Substitutions in a helical minibinder against a DUF721 domain-containing protein

The site on this DUF721 domain-containing protein from unclassified Actinomycetota posed a mixed chemical problem. Its helices presented leucine and valine among charged residues, and the neighbouring strands and loops carried both acidic and basic side chains. A binder had to cover nonpolar surface while accommodating those charges. All structures and binding changes described here were computational predictions, not experimental observations.

Target sequence: MSRRGDEPRSLGEVLDGLAGRLRRVDLRTVDEVRSLWTSAVDPVLAEHCRVEMVRDGVLVVTVPSGAFAQRVTDEEASILAVYAVLGARAPRAVRAIVRDHTEGS

Starting minibinder sequence: SREQRRLKRRVLRLIRRIIRLLRQMERRAKGRARRFYRKAIRRMKFLYRIIDKYDLPLELLEELEELLIIFEERAQPILEDMIAEEEEEANQ

Structure prediction before any mutation:
């Protein structure tokens, strides 16, 4: 009785479990951090820069160029003021990392 | 923390090992099963990126490792059966 062709469903259940665990722990924090970004910066920054996460008290943002990195750095205080609503989870600094987004698909 | 970094590295190695298994299964599979393995590879690569880029809590990393170990344990015999079937066909 060969059942090995049917085992993809058993593997699928584990894959779904992995996704569920990641979603259950990160969903609200990741969602909240991302949703606040559009409130923290003007539409140009919101469109071209991506908030990754808060790591070690630092809000990590990827930007397409040094000019955008400078804008984010210059606006750190006002960005942090918006993020203060996260309370204990609020970042204390912002870090811009230049990253090429042309490979997005 | 030191414990978190060690676990992260262990989980990333496990994911790479699973991707290698899935590639072998994809090459041997056909139709719907092949599409499943291709999708599974994509999902594992995404998980790798998330774990590599973010500082995930230790408890979450432990839960992910547990599920990844189960995944590997269940995938291995499926691949072994595929290989055995190929060898049996080659000997006919």
């Amino acid at each position: 009785m060969s059942r090995r062709g049917d085992e993809p469903r058993s593997l699928g259940e584990v894959l779904d479990g992995l996704a569920g665990r990641l979603r259950r722990v990160d969903l609200r924090t990741v969602d909240e951090v991302r949703s606040l970004w559009t409130s923290a910066v003007d539409p140009v920054l919101a469109e071209h820069c991506r908030v990754e996460m808060v790591r070690d008290g630092v809000l990590v943002v990827t930007v397409p160029s040094g000019a955008f990195a400078q804008r984010v750095t210059d606006e750190e205080a006002s960005i942090l003021a918006v993020y203060a609503v996260l309370g204990a989870r609020a970042p204390r600094a912002v870090r811009a990392i230049v990253r090429d987004h042309t490979e997005g698909s | 923390s030191r414990e978190q970094r060690r676990l992260k590295r262990r989980v990333l190695r496990l994911i790479r090992r699973i991707i290698r298994l899935l590639r072998q299964m994809e090459r041997r599979a056909k139709g719907r099963a092949r599409r499943f393995y291709r999708k599974a590879i994509r999902r594992m690569k995404f998980l790798y990126r998330i774990i590599d880029k973010y500082d995930l809590p230790l408890e979450l990393l432990e839960e992910l490792e547990e599920l990844l170990i189960i995944f590997e344990e269940r995938a291995q015999p499926i691949l072994e059966d595929m290989i055995a079937e190929e060898e049996e066909e080659a000997n006919q």

Each design was compared with the parent sequence, meaning the best one up to that point. All substitutions were in the binder.

The first design carried A40I/P77Y. Ala40 in helix 2 had grazed target Leu15, while Pro77 in helix 3 had no lasting contact. Predicted affinity fell, and the complex could not be modelled reliably. The branched isoleucine may have crowded Leu15, but its effect could not be separated from that of replacing the proline.

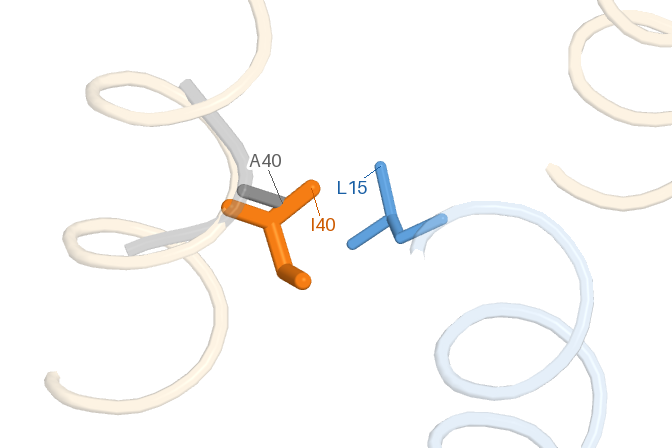
A40I beside target Leu15, overlaid on the parent's pose, with the old side chain gray, the new one orange and the target blue. Only one of the repeated predictions is pictured each time, with dashes for its possible hydrogen bonds; some don't hold up in repeat predictions, and the text doesn't count them.

E63L/F71W/E85Q altered helix 3, where Glu63 formed a salt bridge with target Arg21, Phe71 rested on target Leu11, Val14 and Leu15, and Glu85 had no regular partner. The combination was predicted to diminish binding greatly. No dependable pose emerged, although losing the acid that paired with Arg21 was one plausible cause.

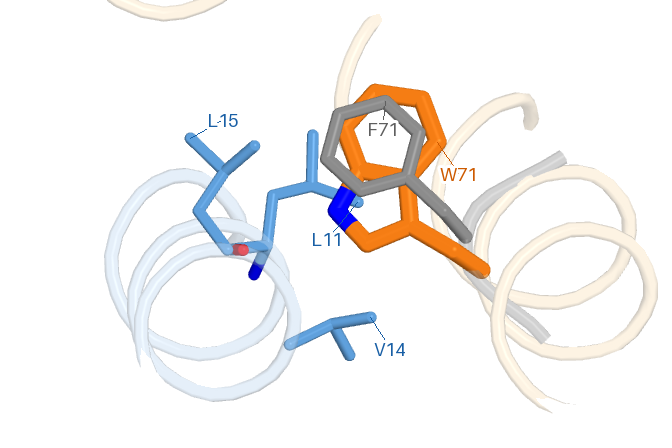
F71W with target Leu11, Val14 and Leu15, overlaid on the parent's pose.

In D55N/E59L/R74L, neither the loop residue Asp55 nor Glu59 in helix 3 had held a consistent contact, whereas Arg74 had hydrogen-bonded to target Ser10. Predicted affinity rose sharply, and this design became the parent sequence. Leu59 packed against target Glu52 and Met53 and made a backbone hydrogen bond to Glu52. Asn55 brushed target Val30, Asp31 and Arg34, Leu74 lay against Ser10, and binder Ala75 lost contact with target Leu11. Replacing an acid near Glu52 with a nonpolar group probably helped the binder settle on the strand, though no substitution was tested alone.

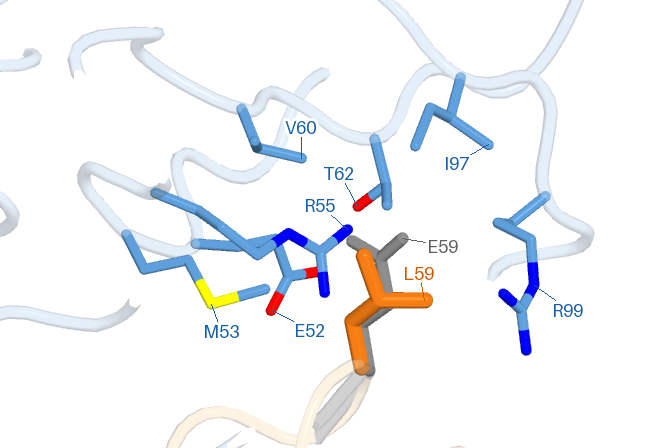
E59L among target Glu52, Met53, Arg55 and Thr62, with the old binder overlaid on the new pose.

P57N/F71Q replaced loop residue Pro57, which lay on target Val30, Glu52 and Met53, and Phe71, which covered target Leu11, Val14 and Leu15. Predicted affinity fell steeply, and the binder's placement became uncertain. Polar amides were probably poor replacements for rings that buried nonpolar surface.

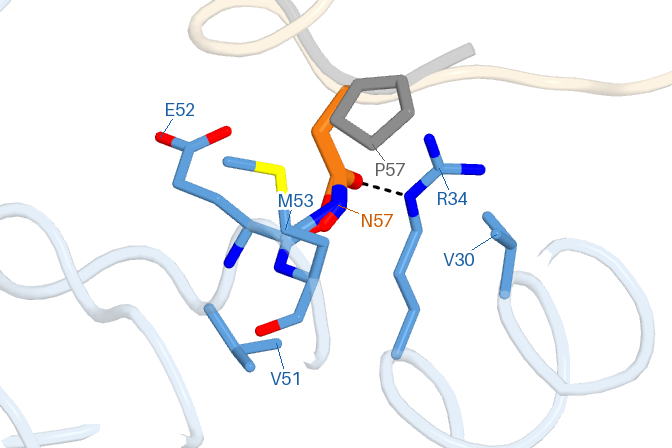
P57N near target Val30, Glu52 and Met53.

P57F/E63D changed the same proline along with Glu63, which now bridged target Arg21 and Arg55. This pair was predicted to diminish binding severely and gave no trustworthy pose. Phenylalanine kept position 57 nonpolar, so proline's compact shape or backbone constraint may have mattered, though the shortened acid could also have contributed.

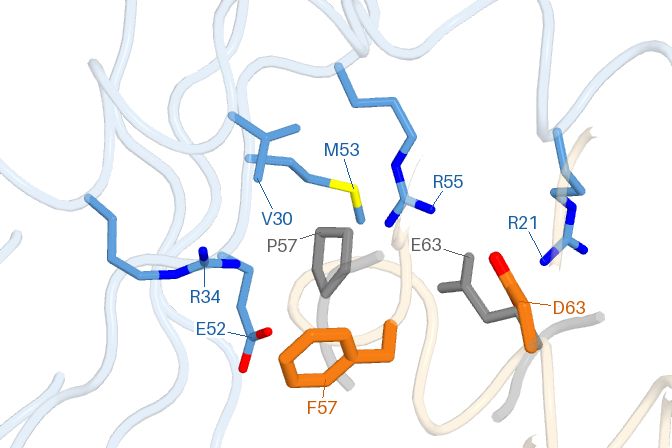
P57F/E63D with target Arg21, Val30, Glu52, Met53 and Arg55, overlaid on the parent's pose.

The next design, L59Q/I70H, replaced Leu59 on target Glu52 and Met53, and Ile70, which skimmed target Pro8 and Val14. A large fall in predicted affinity followed. Gln59 kept Met53 but lost both the packing and the backbone hydrogen bond to Glu52, and His70 only grazed Val14. Small gains elsewhere apparently did not offset the looser hold on the strand.

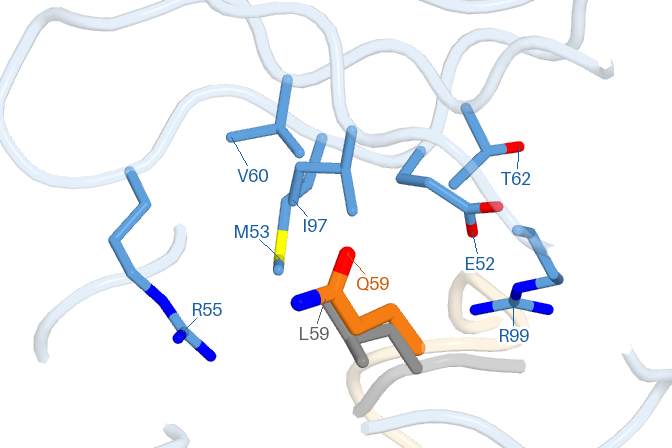
L59Q facing target Glu52, Met53 and Thr62.

L56F/L59M/L60Y involved Leu56, a loop residue just reaching target Leu27, Leu59 on the strand, and Leu60, which lay against target Arg21 and Val25. Predicted affinity dropped substantially. Phe56 packed on Leu27, and Tyr60 added target Met53 and a hydrogen bond to the Arg21 backbone. However, Met59 lacked the backbone bond to target Glu52, and binder Leu47, Pro57 and Leu67 each lost a contact. The larger side chains may have disturbed the surrounding fit.

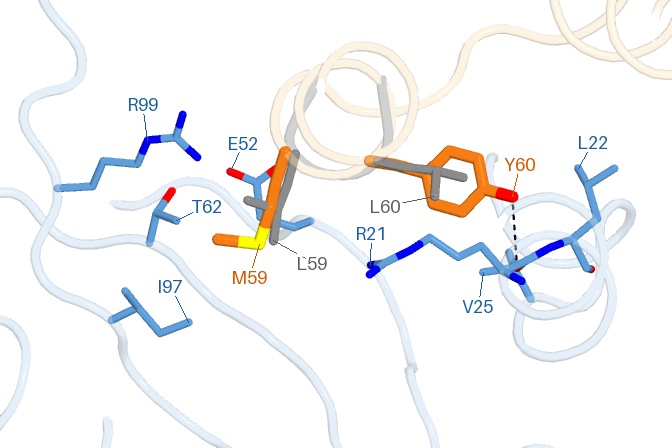
L59M/L60Y with target Arg21, Val25, Glu52 and Thr62.

L47V/L59R paired a change at Leu47 in helix 2, which covered target Leu18 and Leu22, with another at Leu59 beside target Glu52 and Met53. It was predicted to diminish binding markedly. The shorter Val47 barely reached Leu22. Arg59 preserved the strand contacts and added target Ile97, but placed a positive charge near target Arg55. Lost packing and repulsion were both likely costs.

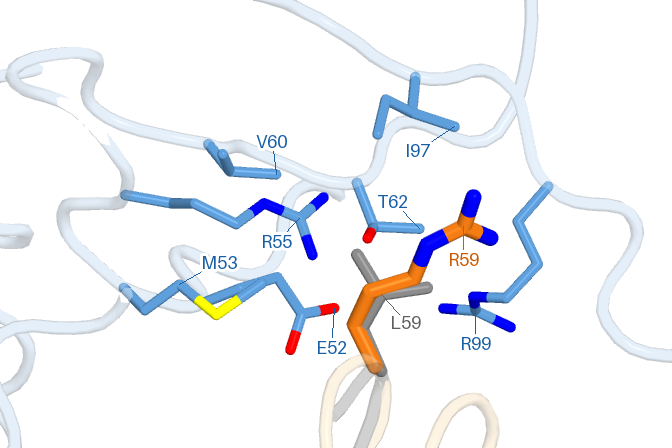
L59R among target Glu52, Met53, Arg55 and Ile97.

In the parent of L58A/E62Q/L67R, Leu58 lightly touched target Arg50 and Glu52, Glu62 paired with target Arg99, and Leu67 lay across target Pro8, Gly17 and Leu18. Predicted affinity fell. Ala58 remained peripheral, Gln62 lost the salt bridge, and Arg67 packed on Leu18 and target Arg21 with its charge close to the latter. Removing an acid and adding a base probably suited this arginine-rich surface poorly.

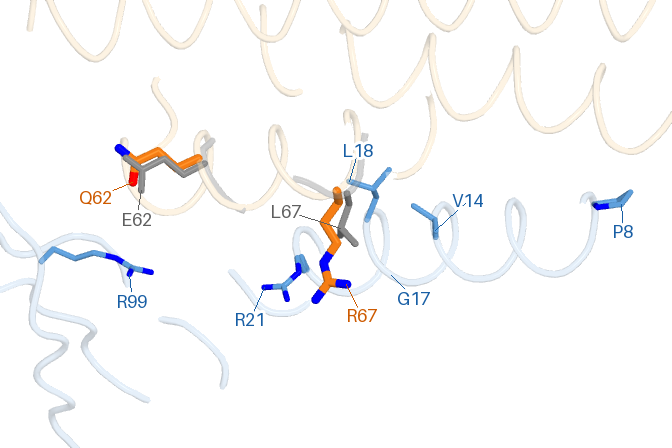
E62Q/L67R with target Leu18, Arg21 and Arg99.

R43D/E63Y replaced two charged residues: Arg43 in helix 2, which packed on target Leu15 and paired with target Asp16, and Glu63, which paired with target Arg21 and Arg55. The predicted loss of affinity was large. Asp43 scarcely reached Leu15, and Tyr63 merely leaned on Arg21. The salt bridges at both positions were gone, and the new acid may also have been unfavorable near Asp16.

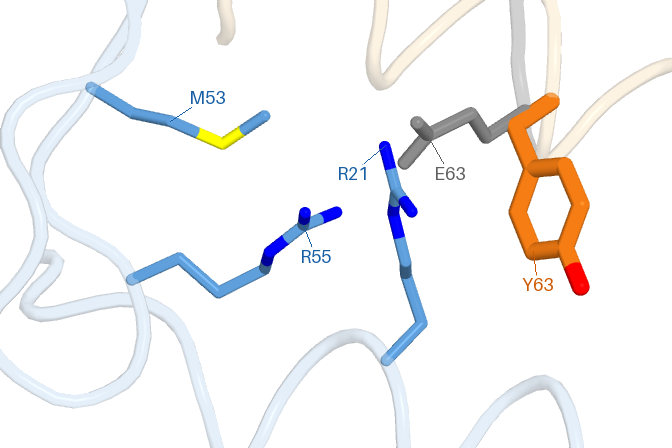
E63Y beside target Arg21, Met53 and Arg55.

R2H/L60D/L74Y changed Arg2 in helix 1, which had no stable contact, Leu60 on target Arg21 and Val25, and Leu74 on target Ser10. Predicted affinity fell far below the parent's, and no pose was well supported. Aspartate may have been too short and polar to cover Val25, or tyrosine too bulky at position 74.

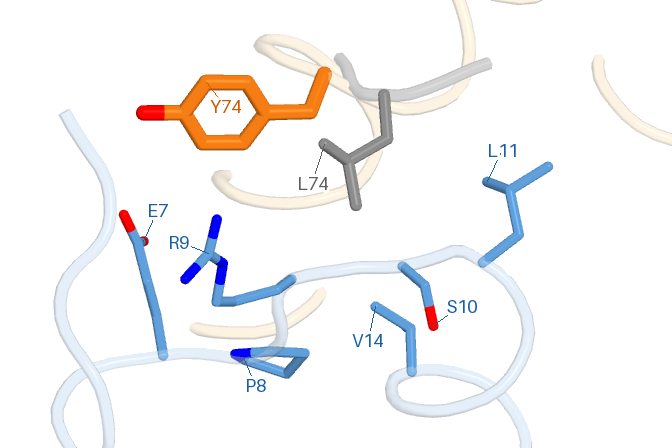
L74Y near target Pro8, Ser10 and Leu11, overlaid on the parent's pose.

L59A/E62D/L64A shortened Leu59 on target Glu52 and Met53, Glu62 opposite target Arg99, and Leu64 at the fringe of target Leu18, Arg21 and Leu22. These substitutions were predicted to diminish binding strongly, leaving the complex poorly defined. Trimming them together probably left the start of helix 3 too little to rest on.

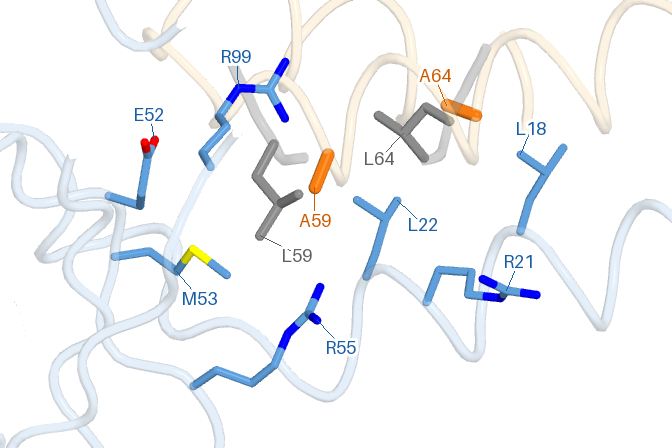
L59A/L64A with target Leu18, Leu22, Glu52 and Met53.

With Y54V/L59N, the residues replaced were Tyr54, a loop residue glancing off target Leu27, and Leu59, again on target Glu52 and Met53. Predicted affinity fell heavily. The binder shifted, neither new residue held a contact, and binder Pro57 left target Val30, Glu52 and Met53. The small, polar asparagine seemed unable to hold this region against the strand, though Val54 may have shared responsibility.

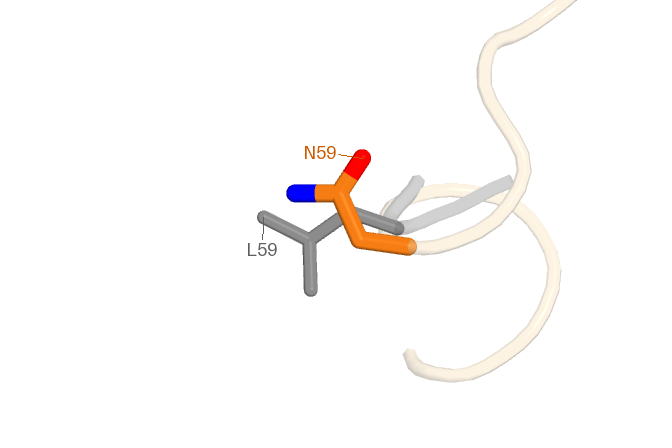
L59N, with the old binder overlaid on the new pose and no target residue near enough to draw.

R43M/F71W replaced Arg43, which touched target Leu15 and Asp16, and Phe71 over target Leu11, Val14 and Leu15. Predicted affinity was essentially unchanged, and the parent was kept. Met43 gave up the salt bridge but packed on target Leu15, Leu18 and Ala19, while binder Leu47 lost Leu18. Trp71 kept the phenylalanine's partners. Nonpolar packing may have compensated for the ion pair, and the tolerated tryptophan suggested that E63L or E85Q lay behind the earlier predicted loss with F71W.

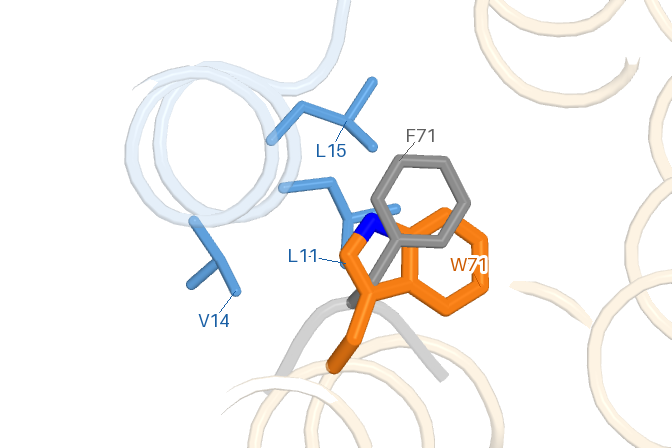
F71W against target Leu11, Val14 and Leu15.

E63D/F71I reduced the size of Glu63, partner of target Arg21 and Arg55, and of Phe71 on the same nonpolar patch. The pair was predicted to diminish binding. Both new residues retained their partners, so the direct contacts did not explain the result. Binder Leu60, Leu67 and Leu74 each lost a contact while others formed, hinting at a less favorable seating of helix 3.

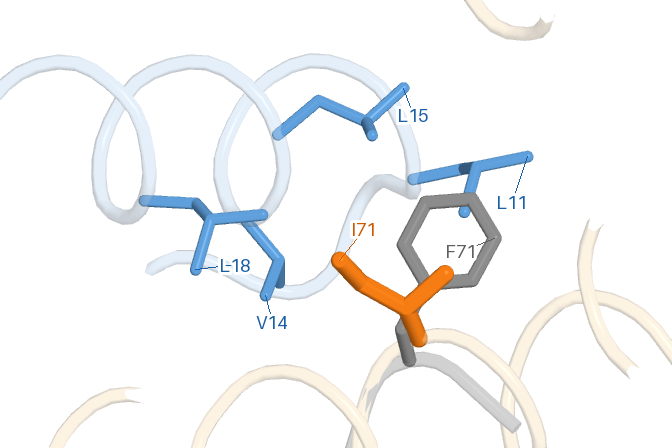
F71I with target Leu11, Val14, Leu15 and Leu18.

F46D/E63D/L67F combined Phe46 in helix 2, which had no persistent contact, with Glu63 between target Arg21 and Arg55 and Leu67 on target Pro8, Gly17 and Leu18. Predicted affinity declined. Asp46 stayed clear of the target, Asp63 bridged only Arg21, and Phe67 spread over target Val14, Gly17, Leu18 and Arg21. Binder Pro57 and Leu60 each lost a contact. The shorter acid may have reached Arg55 less reliably.

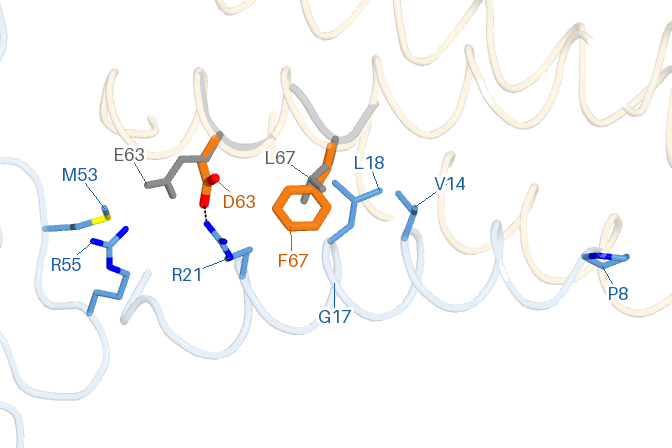
E63D/L67F with target Val14, Leu18, Arg21 and Arg55.

L68A/I78Y altered two nonpolar residues of helix 3, Leu68 on target Leu18 and Ile78 on target Leu11. It was predicted to boost binding and became the parent sequence. Ala68 only brushed Leu18, but Tyr78 packed on target Arg3, Pro8 and Leu11 and hydrogen-bonded to Arg3 and target Ser10. Binder Arg28 and Lys30 gained backbone hydrogen bonds with target Arg4, while binder Phe36 and Leu74 each lost a contact. A ring with a hydroxyl probably suited the partly polar N-terminal segment, although L68A may also have contributed.

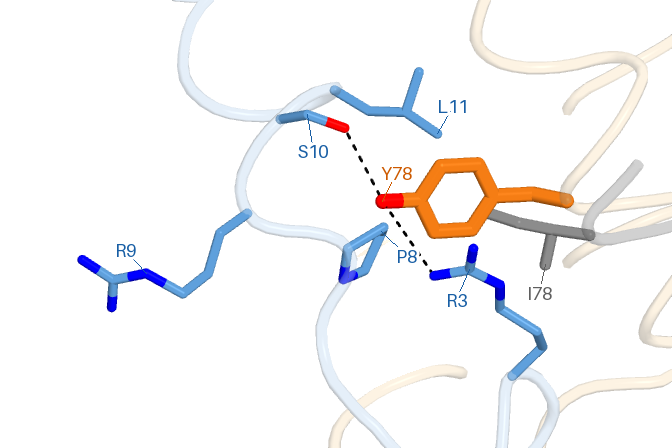
I78Y among target Arg3, Pro8, Ser10 and Leu11.

In this parent, the sites of L58M/L64W/E85D all touched the target. Leu58 lay on target Arg50, Leu64 on target Leu18 and Leu22, and Glu85 packed and hydrogen-bonded along target Ser2, Arg3 and Arg4. Predicted affinity fell sharply, with no credible pose. Tryptophan may have overfilled the space by the leucines, or aspartate may have fallen short of the N-terminal segment.

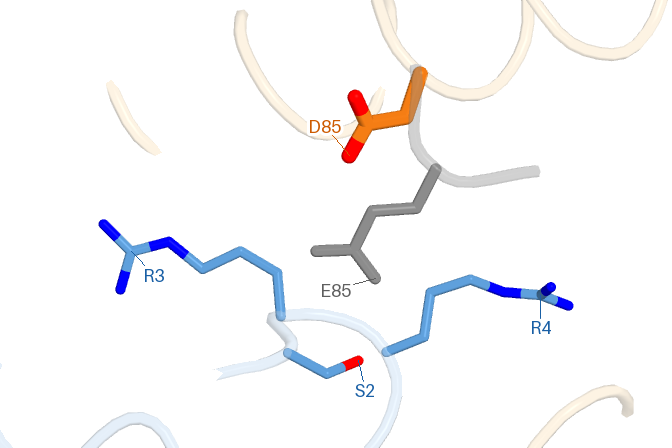
E85D with target Ser2, Arg3 and Arg4, overlaid on the parent's pose.

L58Y/A75S replaced Leu58 on target Arg50 and Ala75 on target Leu11. Predicted affinity held roughly level, and the parent was retained. Tyr58 only skimmed Arg50 and target Glu52, Ser75 just reached Leu11, and binder Leu64 lost target Leu22. These contacts apparently contributed little.

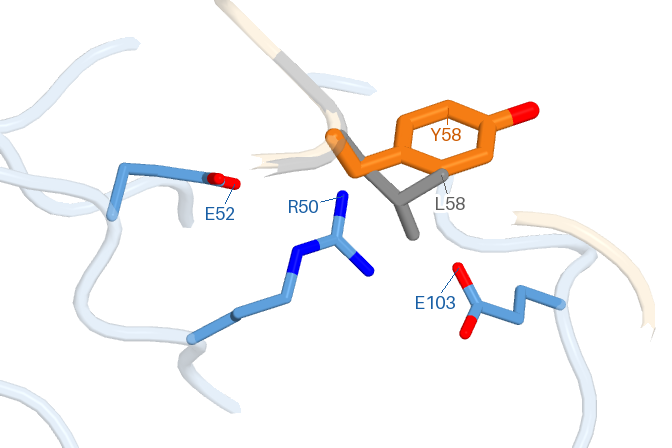
L58Y near target Arg50, Glu52 and Glu103.

The best design overall carried D55N/E59L/L68A/R74L/I78Y. Its interface was modelled with confidence, and its predicted affinity was far above that of the starting binder.

Final sequence: SREQRRLKRRVLRLIRRIIRLLRQMERRAKGRARRFYRKAIRRMKFLYRIIDKYNLPLLLLEELEELAIIFEELAQPYLEDMIAEEEEEANQ

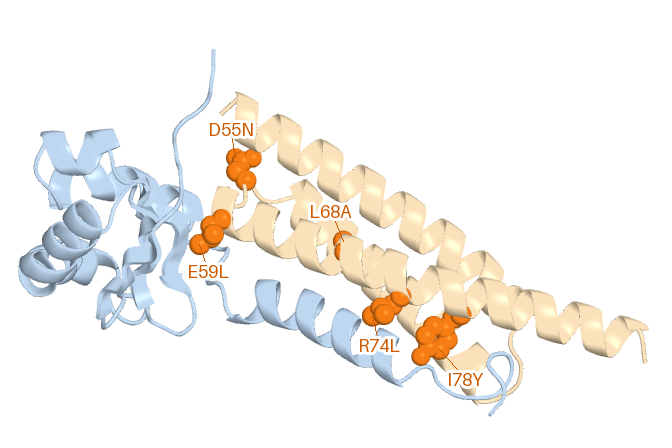
The final complex, with the target pale blue, the binder pale orange and the side chains differing from the start as orange spheres.

Because substitutions came in groups, preferences at single positions remained inferences. The predictions favored nonpolar cover for the target helix from Leu11 to Leu22, supplied by binder Phe36, Met44, Leu47, Leu64, Leu67 and an aromatic residue at 71. Binder position 43 accepted a long side chain, arginine or methionine, over target Leu15. At the strand bearing target Glu52 and Met53, the predictions favored binder Pro57, Leu59 and Leu60, and every design that replaced Leu59 had much lower predicted affinity.

Around this core, they favored binder glutamates at 62 and 63 facing target Arg99, Arg21 and Arg55, and binder Tyr78 and Glu85 along the target's N-terminal segment. Binder positions 58 and 75 appeared tolerant. The changes to avoid, by these predictions, were shortening or neutralizing those glutamates, adding positive charge at 59 or 67 beside target arginines, putting polar residues at 57, 59, 60 or 71, and adding bulk at 57, 60 or 64.